Target (allantoate amidinohydrolase from Chalcidoidea): MKTLPDFVEGVQVNSEENGGTILFATDDFFAVAENLLKSEEPVWREDYTEFGKWMDGWETRRKRIAGHDWAIIALGKPSILSSICVDTAFFTGNYAPRFSLQGACLFHTAKGIQNRRNKMGSAATVEDLEKASELQSENWETIIPMTSLKSGNLDTRNHFFELDTGDRVYTHLRLNIFPDGGVARLRVYGENSKSLPNNRLHMMQPLRGKCVEFSNAHFGHPDTLLVPGPPKGMHDAWETARRLDRPPEIQVDDSGFMQINGEEWATLLLEKAVYVHYIEVDTRFFKGNCPDNVKIEGTYLEPGQDLKSASWDIILNRTKLMPNQSNGLKHPFIELINRPINHVKVIIAPDGGIARVRIYGSDCDSLKQHKPDD

Starting design (a 68-residue minibinder): DIDLDEVDEQIRFSINYFLRNELGLPDFDIDDFDVDVEYYKKGDLYYFFVEVSNDDLGREFFFLVIYN

Folding the sequences together gives this model.
């Protein structure tokens, strides 16, 4: 029987199922540290391995050198922690007598500390220990101080702790056992963070979508404009025919724009409504056939609303394009339009090809909530 | 007036998260990729334009990161 205390809420953020992994363990001789992260309840088997009794947990050798045993756990996602359970199930004479838990928010993955393809009968090499020491994990925040554990009988095996860590975000944990022994499971409960460890940082990928109308697609269709990833060639792009209404003698104004009346356009439906933050127009591969300039307009349409009824706002003023490169707005006058947009109209003049239009946007709530009042 | 090295570390962490969980590359991290980062400040906001690529995998990812 396992009755969870009322304070145990959320998901098991450290489980293998939720992307938890072991980066390092001092000793895996009798049973590997990965077993700590199993979602399943520990099982008993009569089996033996060449190293000892089969145990469904992490079990280290009796310590005969200085120190204690410890393991580093990477969480699959940045997480806020609310409670833990240390389960000693079936370790009745060989459980770890004491433990502690430490944690950190790391911005670098400690890849390659130790080869974890693993089997019992192994322990950290001197090289493994040296690499792991670079984390300085002994200095990480203490979440649970050194605490006694009980034998792994049905009525004593579950050790629940309510945490007082608030809204701190963790990416890594260090489980210490003092000095050695077995633990069946470490269950860490909480919730995955919806944002980066620091609420000040917001990451966006280019929006996906499709073309719903266009003026010309003689050499290439504008459905390519919102496809993820780099253009694969001139064939993987929107390219129009040359306009026949171009003047016989090209004039250029003081701002460097061609003086021409003609333009081509494509209307794109975005995968979701966003407040637009940045636009990049990629002309890769278009060396002699890049348009002179681009303008981008945006609108919001309710479900079932006709495009003809749309009220378009300029989101990118007419901007000169350079050929064969990502034309980003590196010094953008990104003026947040005071409404969400779910359609854009890409307008090129007079004609030509562009490979991608990368549109970055967010919902209004994330930026509003992140920027407190004075 | 931000610590750009600290923000770079946060960006790299976030990209590692996406590689493992969203982009179908669970056995890789950011150190397996070439990373190009440029930034621009407007008011109190920093805009980081991030391109992450690996020619051997034929993969390229683009991110905009806004830091407040």
């Amino acid at each position: 029987m396992k009755t969870l205390p009322d304070f145990v809420e959320g998901v098991q953020v450290n489980s293998e199922e939720n992307g938890g992994t072991i980066l390092f363990a001092t000793d895996d001789f009798f049973a590997v540290a990965e077993n700590l992260l199993k979602s399943e309840e520990p099982v008993w088997r009569e089996d033996y391995t060449e190293f000892g009794k089969w145990m469904d947990g992490w079990e280290t050798r009796r310590k005969r050198i200085a120190g204690h045993d410890w393991a580093i756990i990477a969480l699959g996602k940045p997480s806020i922690l609310s409670s833990i359970c240390v389960d000693t199930a079936f370790f009745t004479g060989n459980y770890a007598p004491r433990f502690s838990l430490q944690g950190a928010c790391l911005f670098h993955t400690a890849k390659g500390i130790q080869n974890r393809r693993n089997k019992m009968g192994s322990a950290a090499t001197v090289e493994d220990l040296e690499k792991a020491s670079e984390l300085q994990s002994e200095n990480w925040e203490t979440i649970i101080p050194m605490t006694s554990l009980k034998s792994g009988n049905l009525d004593t095996r579950n050790h629940f702790f309510e945490l007082d860590t608030g809204d701190r975000v963790y990416t890594h944990l260090r489980l210490n056992i003092f000095p050695d022994g077995g633990v069946a499971r470490l269950r860490v409960y909480g919730e995955n963070s919806k944002s980066l460890p620091n609420n000040r940082l917001h990451m966006m990928q280019p929006l996906r979508g499709k073309c719903v109308e266009f003026s010309n697609a003689h050499f290439g269709h504008p459905d390519t404009l919102l496809v993820p990833g780099p253009p694969k060639g001139m064939h993987d792009a929107w390219e129009t025919a040359r306009r026949l209404d171009r003047p016989p003698e090209i004039q250029v104004d003081d701002s460097g724009f061609m003086q021409i009346n003609g333009e081509e356009w494509a209307t794109l439906l975005l995968e979701k409504a966003v407040y637009v933050h940045y636009i990049e127009v990629d002309t890769r591969f278009f060396k002699g056939n890049c348009p002179d300039n681009v303008k981008i307009e945006g609108t919001y349409l309710e479900p079932g609303q006709d495009l003809k009824s749309a009220s378009w706002d300029i989101i990118l003023n007419r901007t000169k394009l350079m050929p064969n490169q990502s034309n980003g707005l590196k010094h953008p006058f990104i003026e947040l339009i005071n409404r969400p947009i779910n359609h854009v109209k890409v307008i090129i003049a007079p004609d030509g090809g562009i490979a991608r239009v990368r549109i970055y946007g967010s919902d209004c709530d994330s930026l509003k909530q992140h920027k407190p009042d004075d | 007036d931000i610590d750009l090295d600290e923000v770079d570390e946060q960006i790299r962490f976030s990209i590692n998260y996406f590689l493992r969980n969203e982009l179908g590359l669970p056995d890789f991290d950011i150190d397996d990729f070439d990373v190009d980062v440029e930034y621009y400040k407007k008011g109190d906001l920093y805009y980081f334009f991030v391109e992450v690529s690996n020619d051997d995998l034929g993969r390229e990812f683009f991110f905009l990161v806004i830091y407040n």

The site centred on target residues R200 to M204, whose backbone paired with the binder's third strand and tail. The binder's helix lay against target P78, F107 and M203, while its other strands reached toward target Y278 and P332. All structures and effects reported here were computed, and none was checked by experiment. Each design was compared with the best one up to that point, called the parent sequence, and all substitutions were in the binder.

Design 1 was N16->Q + N68->D. Helix residue N16 had grazed target T109, and the terminal N68 had hydrogen-bonded through its backbone to target R200. Predicted binding was essentially unchanged, and the parent sequence was kept. D68 preserved those bonds and added one to target H370, while Q16 found no lasting partner. The extra bond brought no evident net benefit.

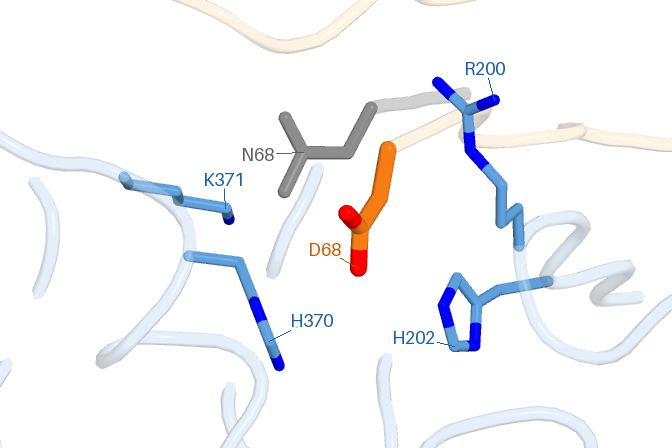
Binder N68->D beside target R200, H202 and H370, with the old side chain gray, the new one orange and target residues blue. These views use one predicted model apiece and draw its polar contacts as dashes; the text counts only contacts that most of the models share.

Design 2 combined I15->L + L64->H. Helix residue I15 had touched target M203, and L64, on the third strand, had rested against target M204 and Y360. The pair was predicted to weaken binding and was dropped. Both new residues kept these partners and H64 reached target Y278, but the binder shifted. A polar imidazole may have suited this methionine and tyrosine surface less well than leucine.

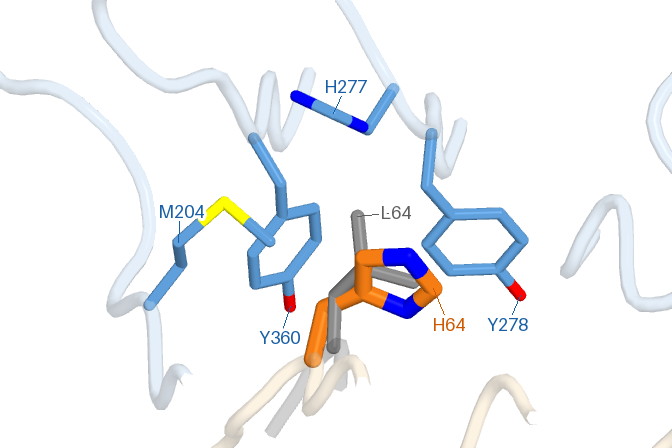
Binder L64->H with target M204, H277, Y278 and Y360.

Design 3 introduced N21->Y + K42->R. Helix residue N21 had hydrogen-bonded to the target G76 backbone, and K42, on the first strand, had brushed target P332 to I334. These substitutions were predicted to strengthen binding and entered the parent sequence. Y21 lay across target G76, K77 and P78, R42 only skimmed target I334 and Q369, and binder Q10 gained a hydrogen bond to target N198. The broad tyrosine ring plausibly helped, although neither change was tested alone.

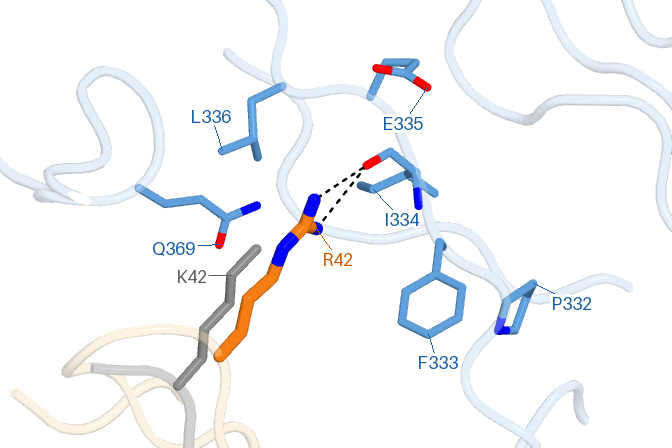
Binder K42->R near target P332, F333, I334 and Q369.

Design 4 made F63->G + V65->E in the third strand, where F63 had covered target M203 and Q205, and V65 had met target L201 and M203. Modelled binding weakened sharply, and both were discarded. G63 and E65 now paired with the backbone of target M204 and H202, suggesting that the strand had slipped by one residue. The hydrophobic side chains had probably held it in register.

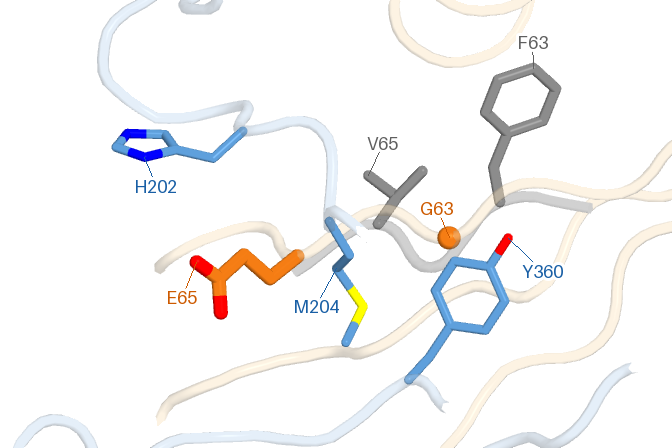
Binder F63->G + V65->E with target H202, M204 and Y360, the old binder overlaid on the new pose.

Design 5 carried Y40->E + F62->N. On the first strand, Y40 had lightly touched target Y278; on the third, F62 had leaned on target P206 and R358. The combination was predicted to strengthen binding and became the parent sequence. N62 retained both neighbours, while binder E38, E40 and R42 all formed hydrogen bonds to target H331. This polar network may have accounted for the gain.

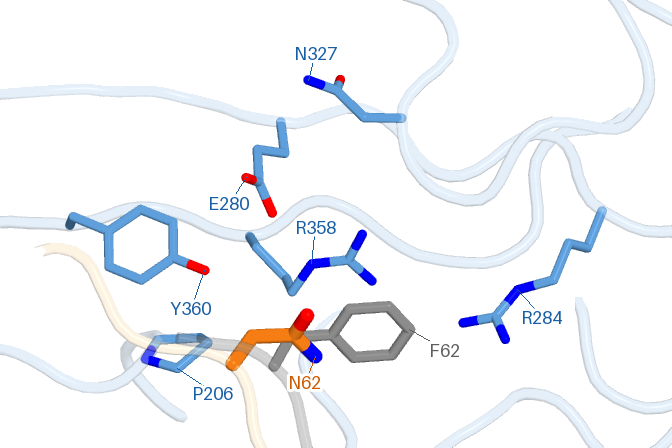
Binder F62->N among target P206, R284, R358 and Y360.

Design 6 placed I11->Y + R20->K in the helix. I11 had made marginal contact with target L201 and M203, as had R20 with target D167. Binding was predicted to weaken, so the parent sequence stood. Y11 merely grazed target L201, and K20 had no stable partner. Other helix residues gained contacts, leaving the decline unexplained.

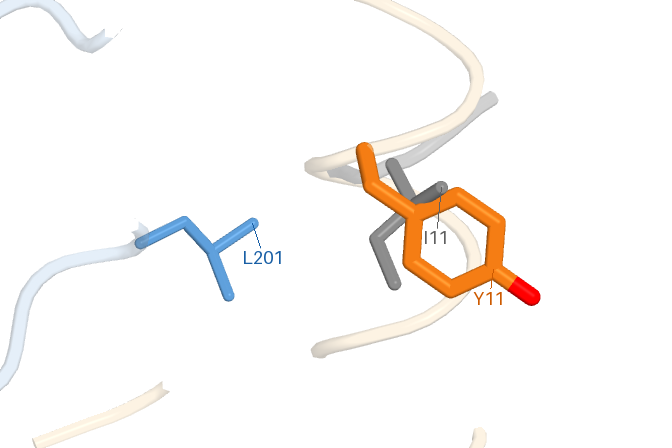
Binder I11->Y beside target L201, the old binder overlaid on the new pose.

Design 7 tested R42->K + I66->A. R42 had hydrogen-bonded to the backbone of target H331 and P332, and third-strand I66 had nestled among target M204, H277 and L367. The changes were predicted to weaken binding greatly and were rejected. K42 lost those hydrogen bonds, and A66 kept only its backbone pairing with target H202. Alanine was probably too short to fill the space, and lysine lacked arginine's branched array of hydrogen-bond donors.

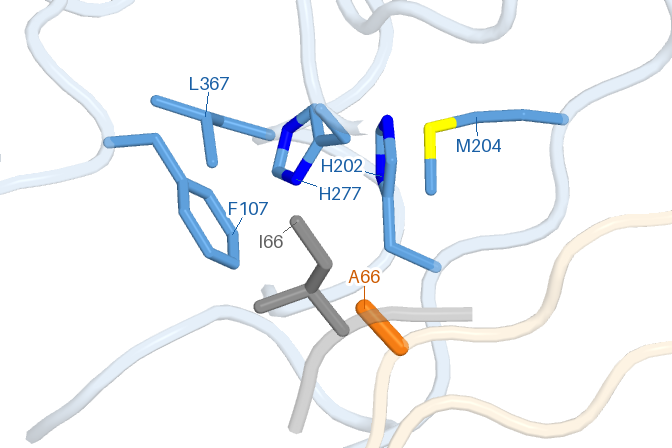
Binder I66->A with target H202, M204, H277 and L367.

Design 8 was F49->Q + L64->E. Second-strand F49 had contacted target Y278 and H331, and L64 had lain against target M204, Y278 and Y360. A severe weakening of binding was predicted, and neither was retained. The binder could not be placed reliably, so its contacts were unknown. Putting an amide and a charge into a largely hydrophobic patch was a likely cost.

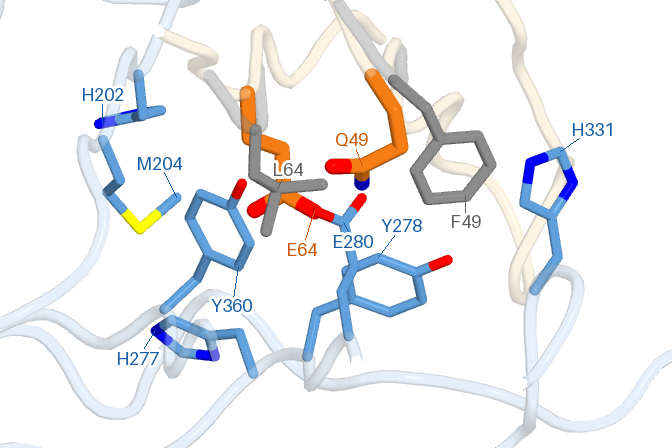
Binder F49->Q + L64->E overlaid on the earlier pose, with target M204, Y278, H331 and Y360.

Design 9 paired R42->M + N62->D. R42 had engaged the target loop from H331 to F333, and N62 had touched target P206 and R358. Predicted binding weakened markedly, leaving the parent sequence in place. D62 formed a salt bridge with target R358, and M42 touched target H331 and Q369, but the hydrogen bonds from binder residues 38 and 42 to target H331 disappeared. Their loss may have outweighed the new charge pair.

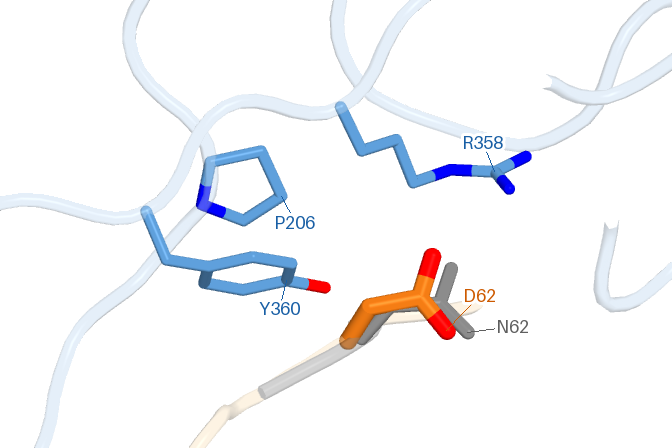
Binder N62->D with target P206, R358 and Y360, the old binder overlaid on the new pose.

Design 10 introduced L23->Q + E51->R. Helix residue L23 had skimmed target Q205, and second-strand E51 had hydrogen-bonded to target S326. Together they were predicted to strengthen binding, and both were carried forward. Q23 remained peripheral, and R51 sat near the like-charged target R284, so the local contacts did not explain the gain. A new hydrogen bond from binder Y47 to the target L367 backbone may have contributed.

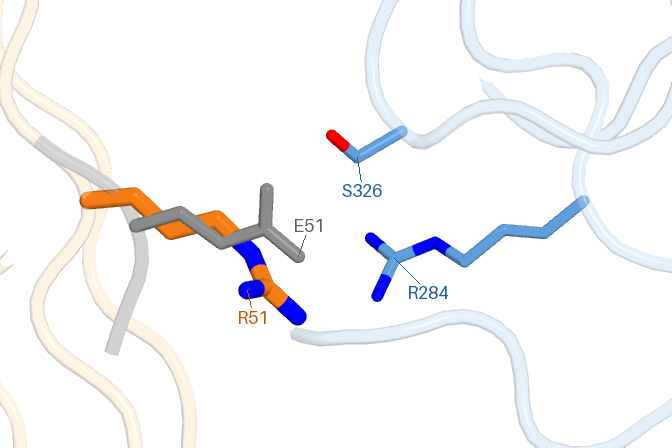
Binder E51->R near target R284 and S326.

Design 11 made Q23->H + E60->D. Q23 had brushed target Q205 and R208, while third-strand E60 had touched target P230 and formed a salt bridge with target R284. The pair was predicted to weaken binding substantially and was set aside. H23 hydrogen-bonded to target Q205, but D60 lost the salt bridge. Aspartate, with the same charge on a shorter side chain, perhaps could not reach.

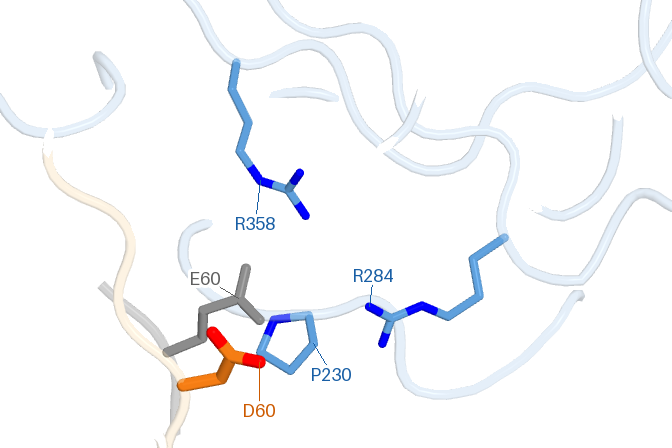
Binder E60->D with target P230, R284 and R358.

Design 12 combined F49->K + N62->Y. F49 had rested on target Y278 and H331, and N62 on target P206 and R358. Computed binding weakened, and the parent sequence remained. K49 hydrogen-bonded to target Y278, as did Y62 to target R284, but binder E38 and R42 lost their bonds to target H331. Removing the phenyl ring beside that histidine may have loosened the network.

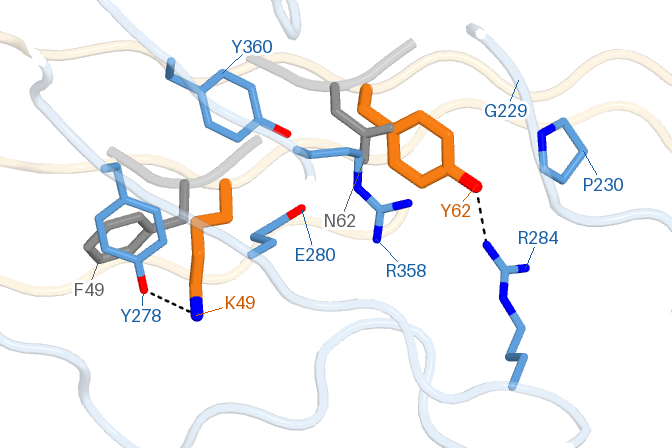
Binder F49->K + N62->Y with target G229, Y278, R284 and R358.

Design 13 tested R42->N + E60->F. R42 had hydrogen-bonded to target H331, P332 and Q369, and E60 had paired with target R284. These substitutions were predicted to weaken binding greatly and were not kept. The binder moved, with N42 scarcely reaching target P332 and F60 lying along target P228 to P230. The added nonpolar contact apparently could not replace the lost polar links.

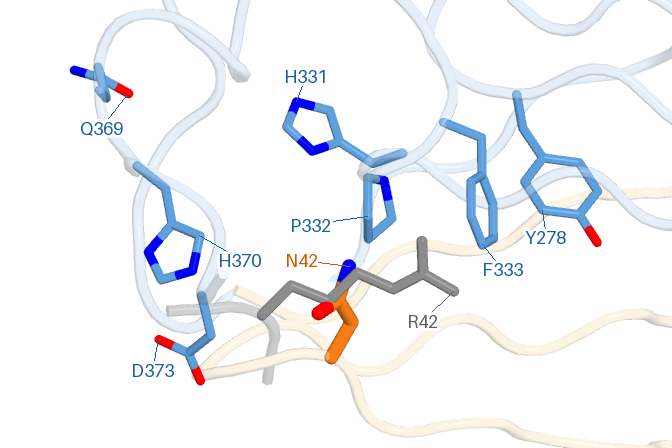
Binder R42->N near target H331, P332, F333 and Q369.

Design 14 was E38->L + N62->M. First-strand E38 had hydrogen-bonded to target H331, and N62 had adjoined target P206 and R358. Binding was predicted to weaken, and the pair was dropped. M62 kept the same neighbours, whereas L38 only grazed target K330 and H331, and binder R42 lost its bonds to that loop's backbone. Leucine's inability to accept a side-chain hydrogen bond was a plausible cause.

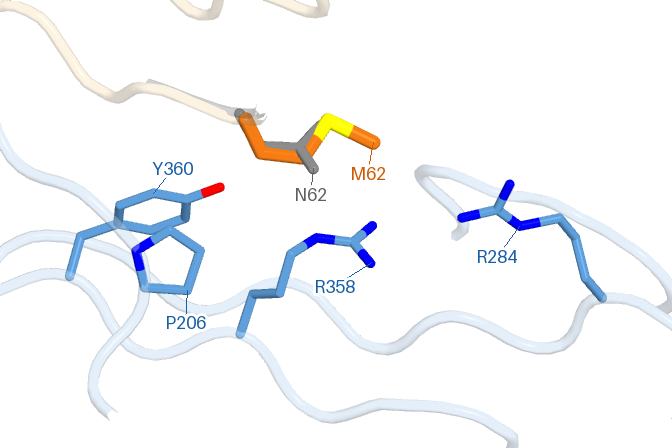
Binder N62->M with target P206, R284, R358 and Y360.

Design 10 was best overall, with a confidently modelled interface and predicted binding far stronger than at the start. It had accumulated N21->Y + L23->Q + Y40->E + K42->R + E51->R + F62->N.

Final sequence: DIDLDEVDEQIRFSINYFLRYEQGLPDFDIDDFDVDVEYEKRGDLYYFFVRVSNDDLGREFNFLVIYN

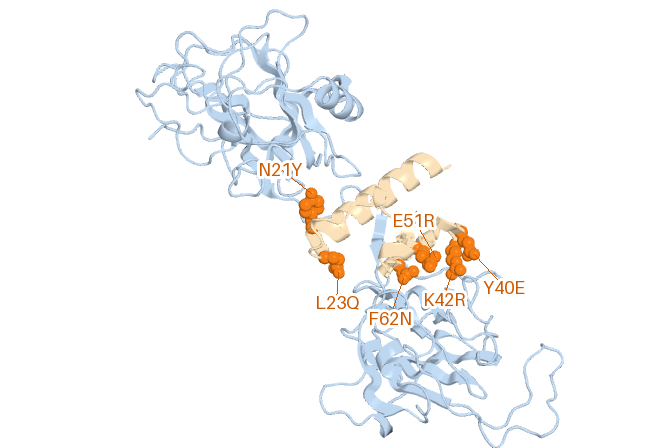
The final complex, with the target pale blue, the binder pale orange and side chains differing from the start as orange spheres.

The predictions favored a binder strand paired with target R200 to M204 and bearing hydrophobic side chains: F63 and V65 over target M203, and L64 and I66 around target M204. Aromatic binder residues flanked it, with F49 against target Y278, and F13, Y17 and Y21 over the surface around target F107 and P78. At the edges, the preferred binder had E38, E40 and R42 at the target H331 loop, a glutamate at 60 to reach target R284, and a small neutral amide at 62. Because substitutions came in pairs, these individual preferences remained inferences. The changes to avoid were shrinking binder residues 63 to 66 or making them polar, and replacing binder E38, R42, F49 or E60, even where the replacement made a new contact.